Side-chain changes in a minibinder against TrmO

Target, from the tRNA methyltransferase TrmO: MNEIKFTPIGYVKNNVRELRFGDFAKEVSEIVVDEKYTEALDGIEDYSHIIIVYWMDKVKEHVIKHQPQGNPEVPIVGIFACRCPARPNPIAITTVKLLERKGNRIKVEGLDVLNGTPVIDIKPHWPQYDKVENAKIPDWVNKLKF

Starting minibinder, 88 residues: MKKSKYYSEEDMAVMRRAAAKHPEVMRELDEKIARLQAAGVKLTDEQIQRVQEAAMILLVDYPLSRNSPSPEEVLQFRFDYLDKLAAQ

Folding the sequences together gives this model.
């Protein structure tokens, strides 16, 4: 089996020291991108929303099956059929509002991560790629808190 | 010790390690179950096991994301669910 290695492109800077149930829709964070990638951010400011790809570095173990949000009215599903953090490779994605850019620093709203979280990649949100019309999802997803 | 109908032994090992970090949660849950049974609520072994395992899997997530309730919230969610079962 071949290993895949990642080097963070930057890190999250915010005041979040612990995570719990809550609405992080208004949480403001800064992503400090490595200075050598400053020009890779050129043009990002034309987007209202971007996708942050990050590593949940405090995840130490994983499960193969999970019960999302511990909701007993929700079935136990495979870890790839939910978005729970205790997964084999704790890669996460969040679409966030881009507030501003200053050089190698961008300010975003809606990123629900701890301070110091390593960022692996940034992509613009493109509805042509990222929005699926008439997507079908299991009814139990509607029982989750967002 | 009972085998889980839902989780592999490997997943259960992860879940037990998480629960071991929060023994008060599991103890208080067991005490709630015992109080309901003493009050005449009939809970099947499967219902009890499902509630215990739901608490354990939630503790695996704490504190890893915004969908990771605190140990106190995990306990309250389980109390709420047990009270729903008792009302049936």
């Amino acid at each position: 089996m071949n290993e895949i290695k990642f080097t963070p492109i930057g890190y999250v800077k915010n005041n979040v020291r612990e995570l719990r149930f809550g609405d992080f829709a208004k949480e403001v964070s800064e992503i400090v991108v490595d200075e050598k990638y400053t020009e890779a951010l050129d043009g990002i400011e034309d987007y209202s929303h971007i996708i942050i790809v990050y590593w949940m570095d405090k995840v130490k173990e994983h499960v193969i099956k999970h019960q999302p949000q511990g909701n007993p009215e929700v079935p136990i599903v495979g870890i790839f059929a939910c978005r729970c953090p205790a997964r084999p490779n704790p890669i996460a994605i969040t679409t966030v509002k881009l507030l501003e850019r200053k050089g190698n620093r961008i300010k975003v709203e809606g990123l629900d991560v701890l301070n110091g979280t390593p960022v692996i990649d940034i992509k613009p949100h493109w509805p042509q790629y990222d929005k699926v019309e008439n997507a079908k999802i299991p009814d139990w997803v509607n029982k989750l808190k967002f | 010790m009972k085998k889980s109908k839902y989780y592999s032994e490997e997943d259960m090992a992860v879940m037990r390690r998480a629960a071991a970090k929060h023994p008060e949660v599991m103890r208080e849950l067991d005490e709630k179950i015992a109080r309901l049974q003493a009050a005449g609520v009939k809970l099947t072994d499967e219902q009890i096991q499902r509630v215990q395992e739901a608490a354990m899997i939630l503790l695996v997530d704490y504190p890893l994301s915004r969908n990771s309730p605190s140990p106190e919230e995990v306990l309250q969610f389980r109390f709420d669910y047990l009270d729903k079962l008792a009302a049936q």

The site was made of target loops. Binder Tyr6, Tyr7 and helix 1 met the target stretch from Glu61 to Lys65, along with Ile76. Helix 3 lay against target Val63, His66, Gln69, Gly70 and Pro85, the following loop reached Val59, Phe24 and Asp112, and helix 4 rested by Pro72. All structures here were modeled, so read every effect on binding as a prediction, not a measurement.

The first mutant, Pro63→Phe in the binder loop after helix 3, left predicted affinity about the same. Proline had only grazed target Leu19 and Leu114, whereas phenylalanine rested against Glu18. A charged residue is a poor partner for a nonpolar ring, which may be why the extra bulk earned nothing. The starting design was retained.

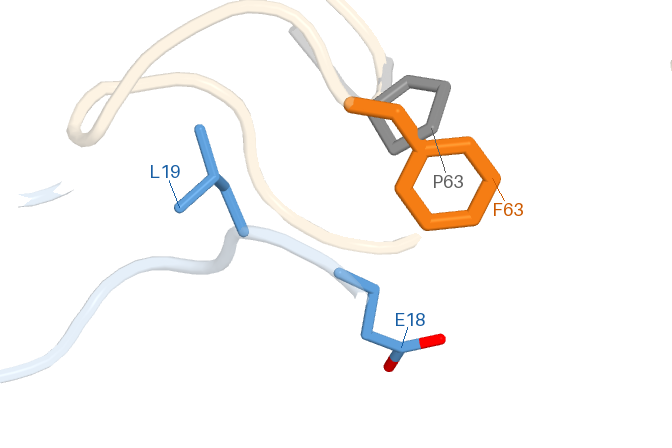
Binder Pro63→Phe, with the old side chain in gray, the new one in orange, and target Glu18 and Leu19 in blue. Throughout, dashed lines are the polar contacts of just the one model drawn; the discussion ignores those that don't recur across predictions.

Combining Ile57→Tyr in helix 3 with Asn67→Val in the following loop was computed to be unfavorable. Isoleucine had packed against target Val63 and His66, and asparagine had hydrogen-bonded to Gln69. The mutant could not be placed reliably on the target, so its contacts were unknown. Crowding by tyrosine and the loss of a polar side chain were both plausible causes.

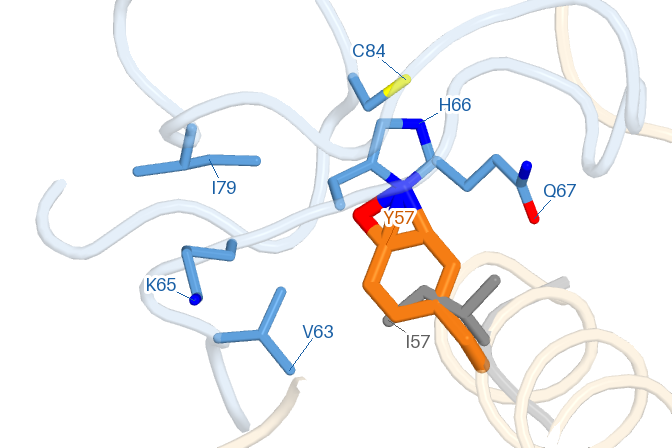
Binder Ile57→Tyr near target Val63, His66 and Gln67.

Asp61→Glu in helix 3 made no appreciable difference to predicted binding and was not kept. Both acids hydrogen-bonded to target His66 and touched Pro85, and the longer glutamate also reached Cys84 and Ala86. Keeping the hydrogen bond seemed to matter more than adding contact.

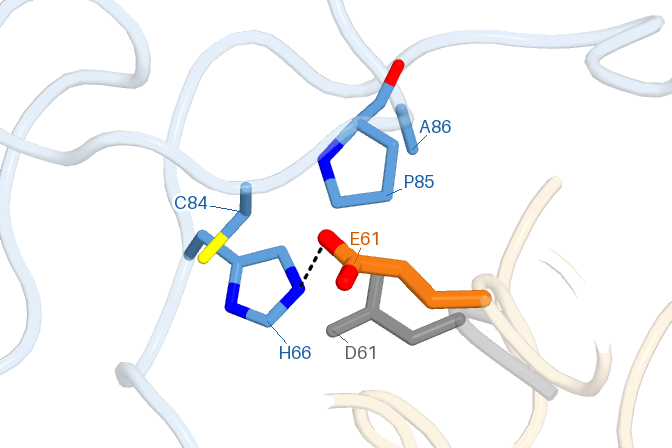
Binder Asp61→Glu with target His66, Cys84, Pro85 and Ala86.

With Tyr7→Ser in the binder's opening loop, predicted affinity was lower. Tyrosine had lain against target Lys65 and Ile76, while the serine mutant gave no trustworthy bound arrangement. Serine was probably too short to cover the nonpolar surface those side chains offered.

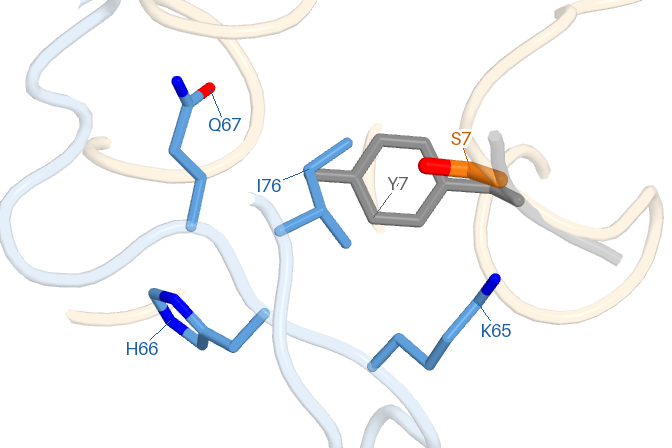
Binder Tyr7→Ser beside target Lys65 and Ile76.

Arg66→Tyr in the loop after helix 3, together with Tyr81→Leu in helix 4, was computed to be neutral. The new tyrosine stayed against target Phe24 and Asp112, giving up the salt bridge to Asp112 while its backbone hydrogen-bonded to that of Phe21. Leucine covered target Pro72 as the ring had. These exchanges may have balanced out, and neither change was kept.

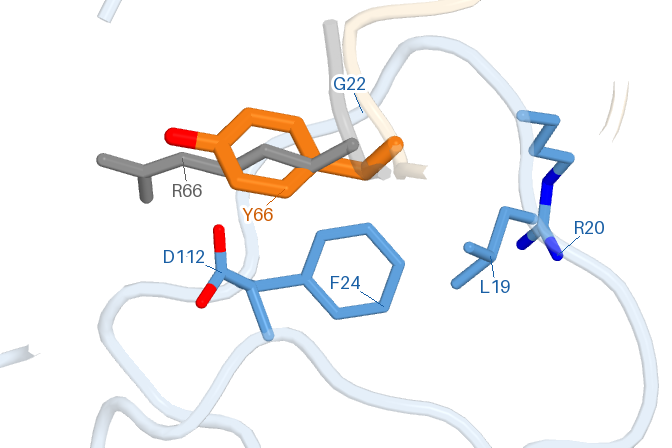
Binder Arg66→Tyr near target Phe24 and Asp112.

Pro63→Gly in the loop and Arg78→Asn in helix 4 together gave a predicted gain. Glycine, like proline, only brushed target Leu19. Asparagine kept arginine's contact with target Pro72 but, in this model, lacked its hydrogen bond to the Gly70 backbone. The contacts did not explain the gain, although a more flexible loop or a more compact side chain might have helped. With both changes, this became the best design so far.

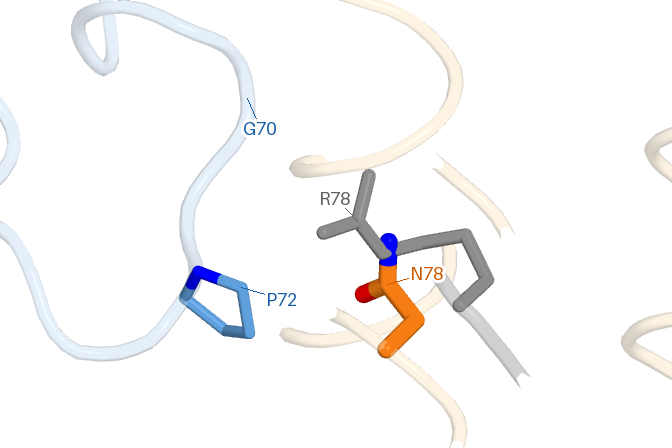
Binder Arg78→Asn beside target Gly70 and Pro72.

Predicted affinity held steady after Tyr6→Phe in the opening loop. Either ring packed against target Ile76, and the hydrogen bond to Lys65 persisted because it came from the binder's backbone. The hydroxyl therefore looked dispensable, though tyrosine stayed in the design.

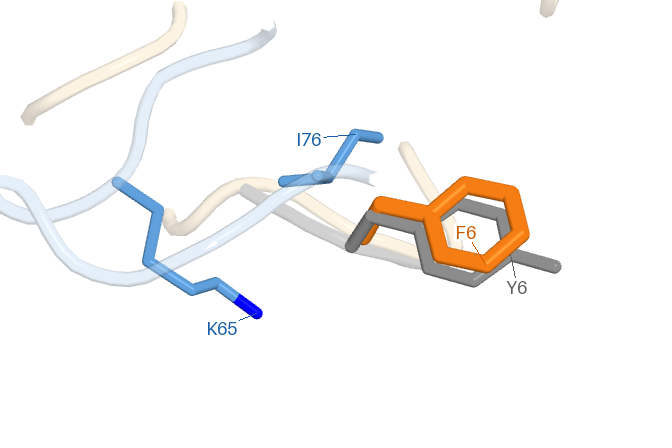
Binder Tyr6→Phe with target Lys65 and Ile76.

Asp11→Trp in helix 1 brought a predicted loss. Aspartate had touched target Val63 and Ile64 and hydrogen-bonded to the backbone of Ile64 and Lys65. Tryptophan spread over His62, Val63 and Ile64 but made neither bond. Exposed backbone amides pair well with a carboxylate, and broader packing apparently could not replace that pairing.

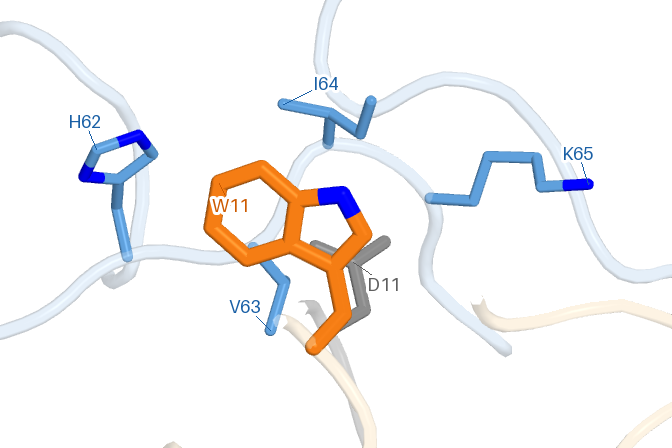
Binder Asp11→Trp along target His62, Val63, Ile64 and Lys65.

The mutant carrying Glu31→Gln in helix 2 and Tyr81→Phe in helix 4 was predicted to bind about as well as the best design so far, which stayed in place. Neither residue at position 31 made lasting contact with the target. Phenylalanine met target Pro72 and Glu73 just as tyrosine had, suggesting that this hydroxyl also added little.

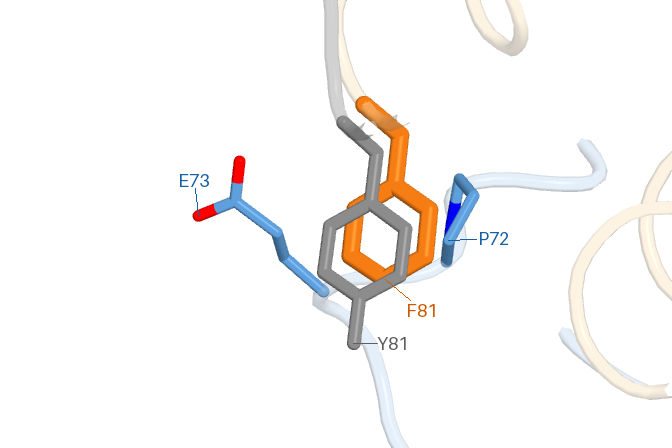
Binder Tyr81→Phe beside target Pro72 and Glu73.

Two loop changes, Tyr7→Phe and Leu64→Tyr, were jointly computed to be unfavorable. Phenylalanine retained target Lys65 and Ile76 and added His66, while tyrosine kept leucine's partners, Lys58, Val59 and Pro85. Nearby, binder Ser65 lost contact with target Pro85. A bulkier residue at position 64 may have displaced the loop, but the two changes could not be separated.

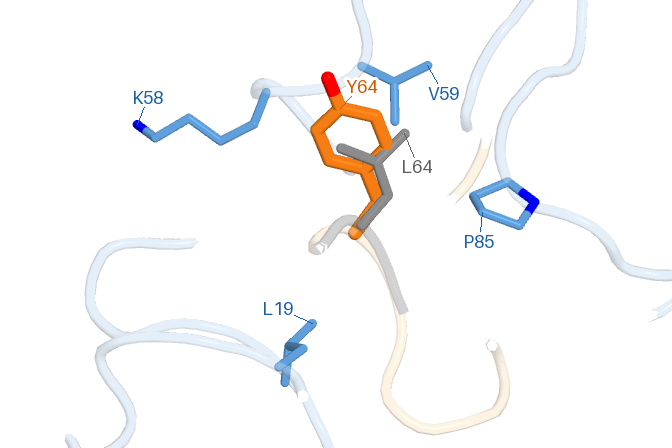
Binder Leu64→Tyr among target Lys58, Val59 and Pro85.

When Ala54→Thr in helix 3 was paired with Gly63→Pro in the loop, predicted affinity was lower. Threonine kept alanine's contact with target Pro72, touched Gly70 and hydrogen-bonded to Gln67, while position 63 still only skimmed Leu19. Elsewhere the binder gained contacts, though its Tyr81 parted from target Glu73. A cost from stiffening the loop would fit the earlier result with glycine, but glycine and proline were never compared alone.

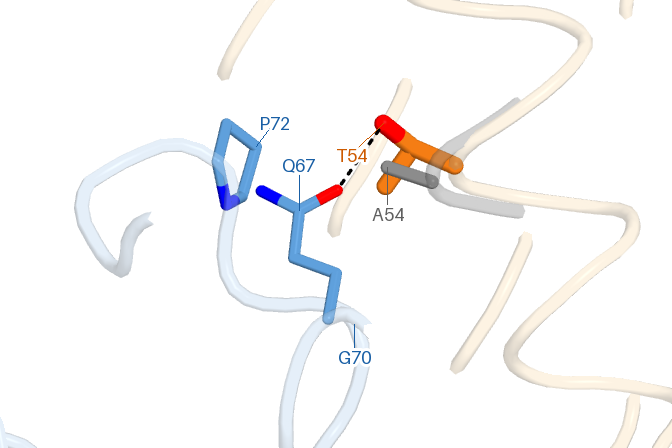
Binder Ala54→Thr with target Gln67, Gly70 and Pro72.

Ala55→Leu in helix 3 with Phe77→Asp in helix 4 was computed to be favorable. Position 55 had no steady target partner before or after. Phenylalanine had by now been lying against target Lys145, and aspartate formed a salt bridge with it. Charge pairing was an appealing explanation, but leucine might also have steadied its helix, and several neighboring contacts shifted. Both changes were carried forward.

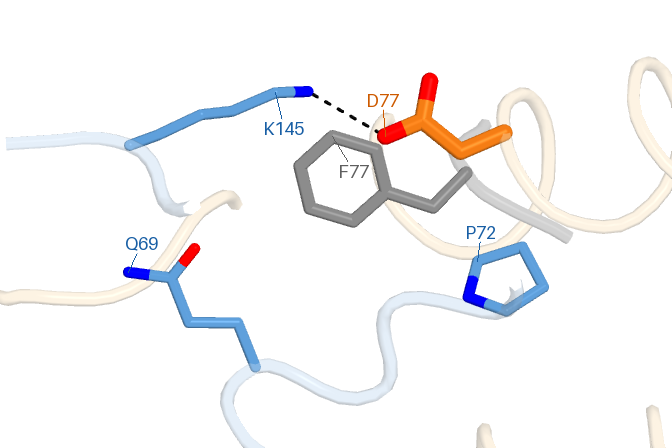
Binder Phe77→Asp near target Gln69, Pro72 and Lys145.

With Leu58→Phe in helix 3, predicted affinity was higher. Leucine had touched target Phe21 and Gln69, whereas phenylalanine packed against Gln69 alone, and binder Ser70 now met Phe21. A flat ring may have fitted the glutamine better or let the adjacent loop settle differently. Whatever the mechanism, the effect belonged to this single change, which joined the best design so far.

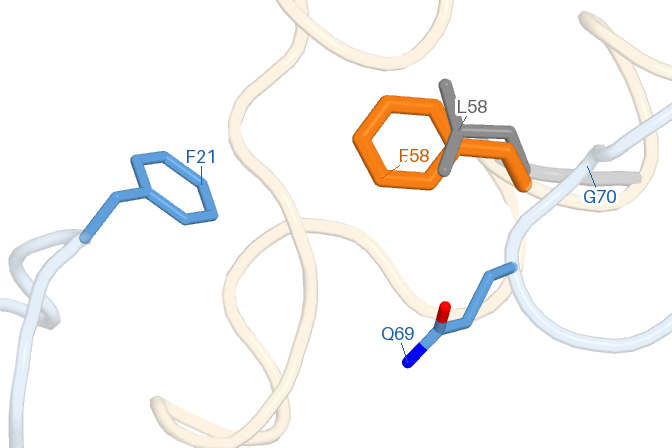
Binder Leu58→Phe with target Phe21, Gln69 and Gly70.

On its own, Ile57→Tyr in helix 3 produced a large predicted loss. Tyrosine touched the same target residues as isoleucine: Val63, His66 and Gln67. One helical turn away, however, binder Asp61 lost both its hydrogen bond and its packing with target His66. The larger ring probably pushed that pair apart, which could also account for the earlier mutant containing this change.

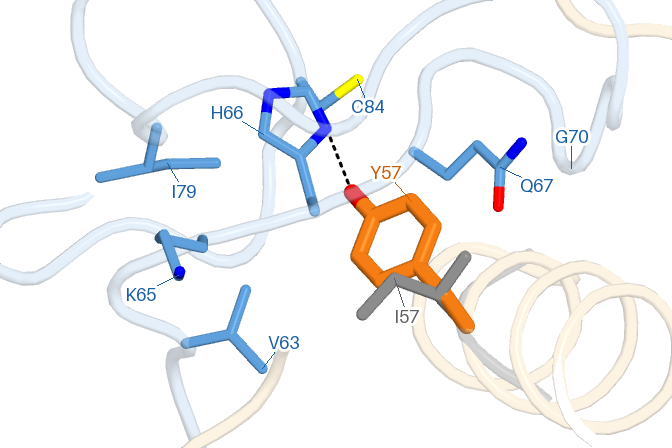
Binder Ile57→Tyr among target Val63, His66, Gln67 and Cys84.

Asp11→Val in helix 1 plus Glu73→Gly in helix 4 lowered predicted affinity. Valine touched only target Val63 and could not make aspartate's bonds to the Ile64 and Lys65 backbone. Glycine gave up glutamate's contact with target Lys145 and may have loosened its helix. The result agreed with a need for Asp11, though either change could have contributed.

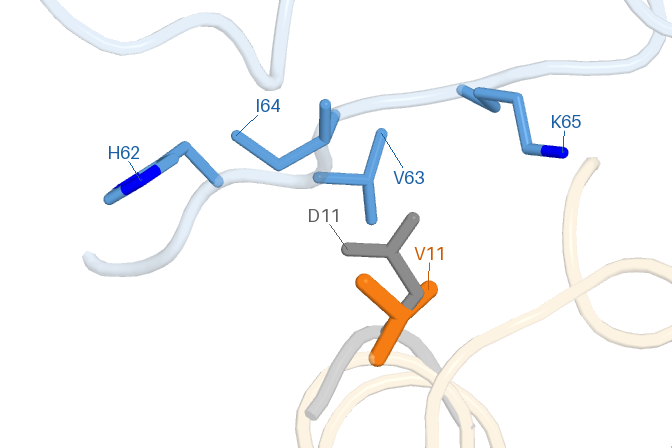
Binder Asp11→Val beside target Val63, Ile64 and Lys65.

Tyr7→Arg in the opening loop gave neither a predicted gain nor a loss, so tyrosine remained. Arginine no longer packed against target Lys65 but still reached Ile76. Set beside the serine result, this suggested that the position needed a side chain long enough to reach Ile76, whether aromatic or not.

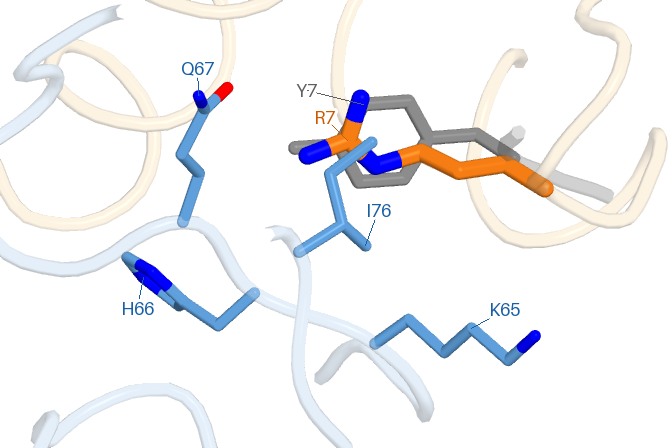
Binder Tyr7→Arg near target Lys65 and Ile76.

Leu64→Phe in the loop, combined with Asn78→Met in helix 4, was computed to be strongly unfavorable. Leucine had nestled among target Lys58, Val59 and Pro85. In the best design so far, asparagine touched target Pro72 and also hydrogen-bonded to the Gly70 backbone. Neither replacement held a steady contact, and binder Arg50, Asp61 and Glu73 lost contacts too. An oversized ring, a missing polar group or both may have unseated the binder.

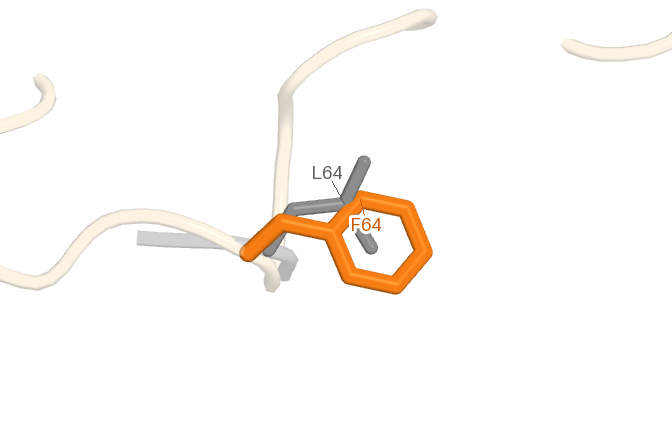
Binder Leu64→Phe, with the old binder overlaid on the new pose and no target residue near enough to be drawn.

Ser70→Thr, in the loop leading into helix 4, left predicted binding essentially unchanged and was not adopted. Both residues rested against target Phe21, so the added methyl group appeared to be tolerated without being useful.

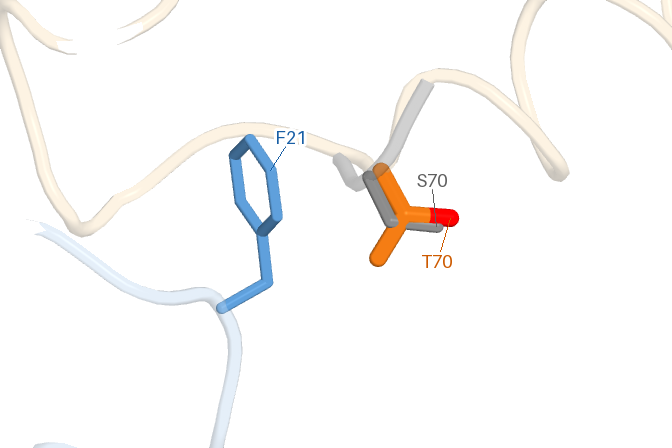
Binder Ser70→Thr beside target Phe21.

The best design overall carried Ala55→Leu, Leu58→Phe, Pro63→Gly, Phe77→Asp and Arg78→Asn. Its predicted affinity was far higher than that of the starting design, and its interface was modeled with confidence.

Its sequence: MKKSKYYSEEDMAVMRRAAAKHPEVMRELDEKIARLQAAGVKLTDEQIQRVQEALMIFLVDYGLSRNSPSPEEVLQDNFDYLDKLAAQ

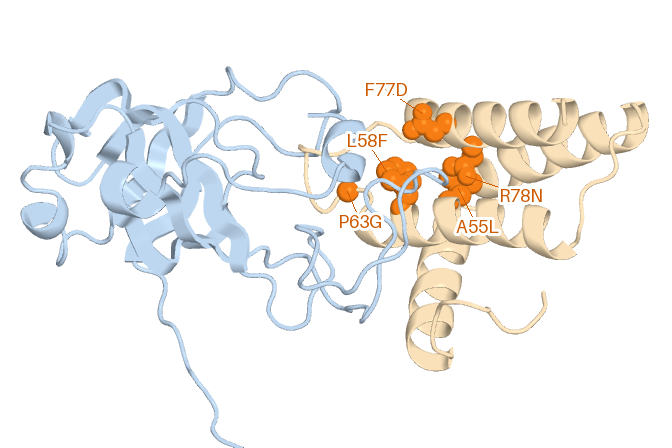
The whole final complex, with the target in pale blue, the binder in pale orange and the side chains that differ from the start as orange spheres.

Against this target, the predictions favored well-placed polar groups next to closely fitted nonpolar ones. The binder positions that appeared to carry the interface were Asp11, bonding to the target backbone at Ile64 and Lys65, and Ile57, packing against Val63 and His66 while leaving room for an acid at binder position 61. Phenylalanine was preferred to leucine at position 58, against target Gln69. Position 7 suited a long side chain over target Ile76, whereas positions 6, 70 and 81 tolerated conservative changes.

With less certainty, because the evidence came from paired changes, the predictions also favored leucine at binder position 64, glycine at 63, asparagine at 78 beside target Gly70 and Pro72, and aspartate at 77 facing target Lys145, accompanied by leucine at 55. They argued against tyrosine at 57, serine at 7, nonpolar replacements for Asp11 and probably aromatic rings at 64. Above all, they disfavored adding bulk where it cost a hydrogen bond to the target stretch from Ile64 to His66.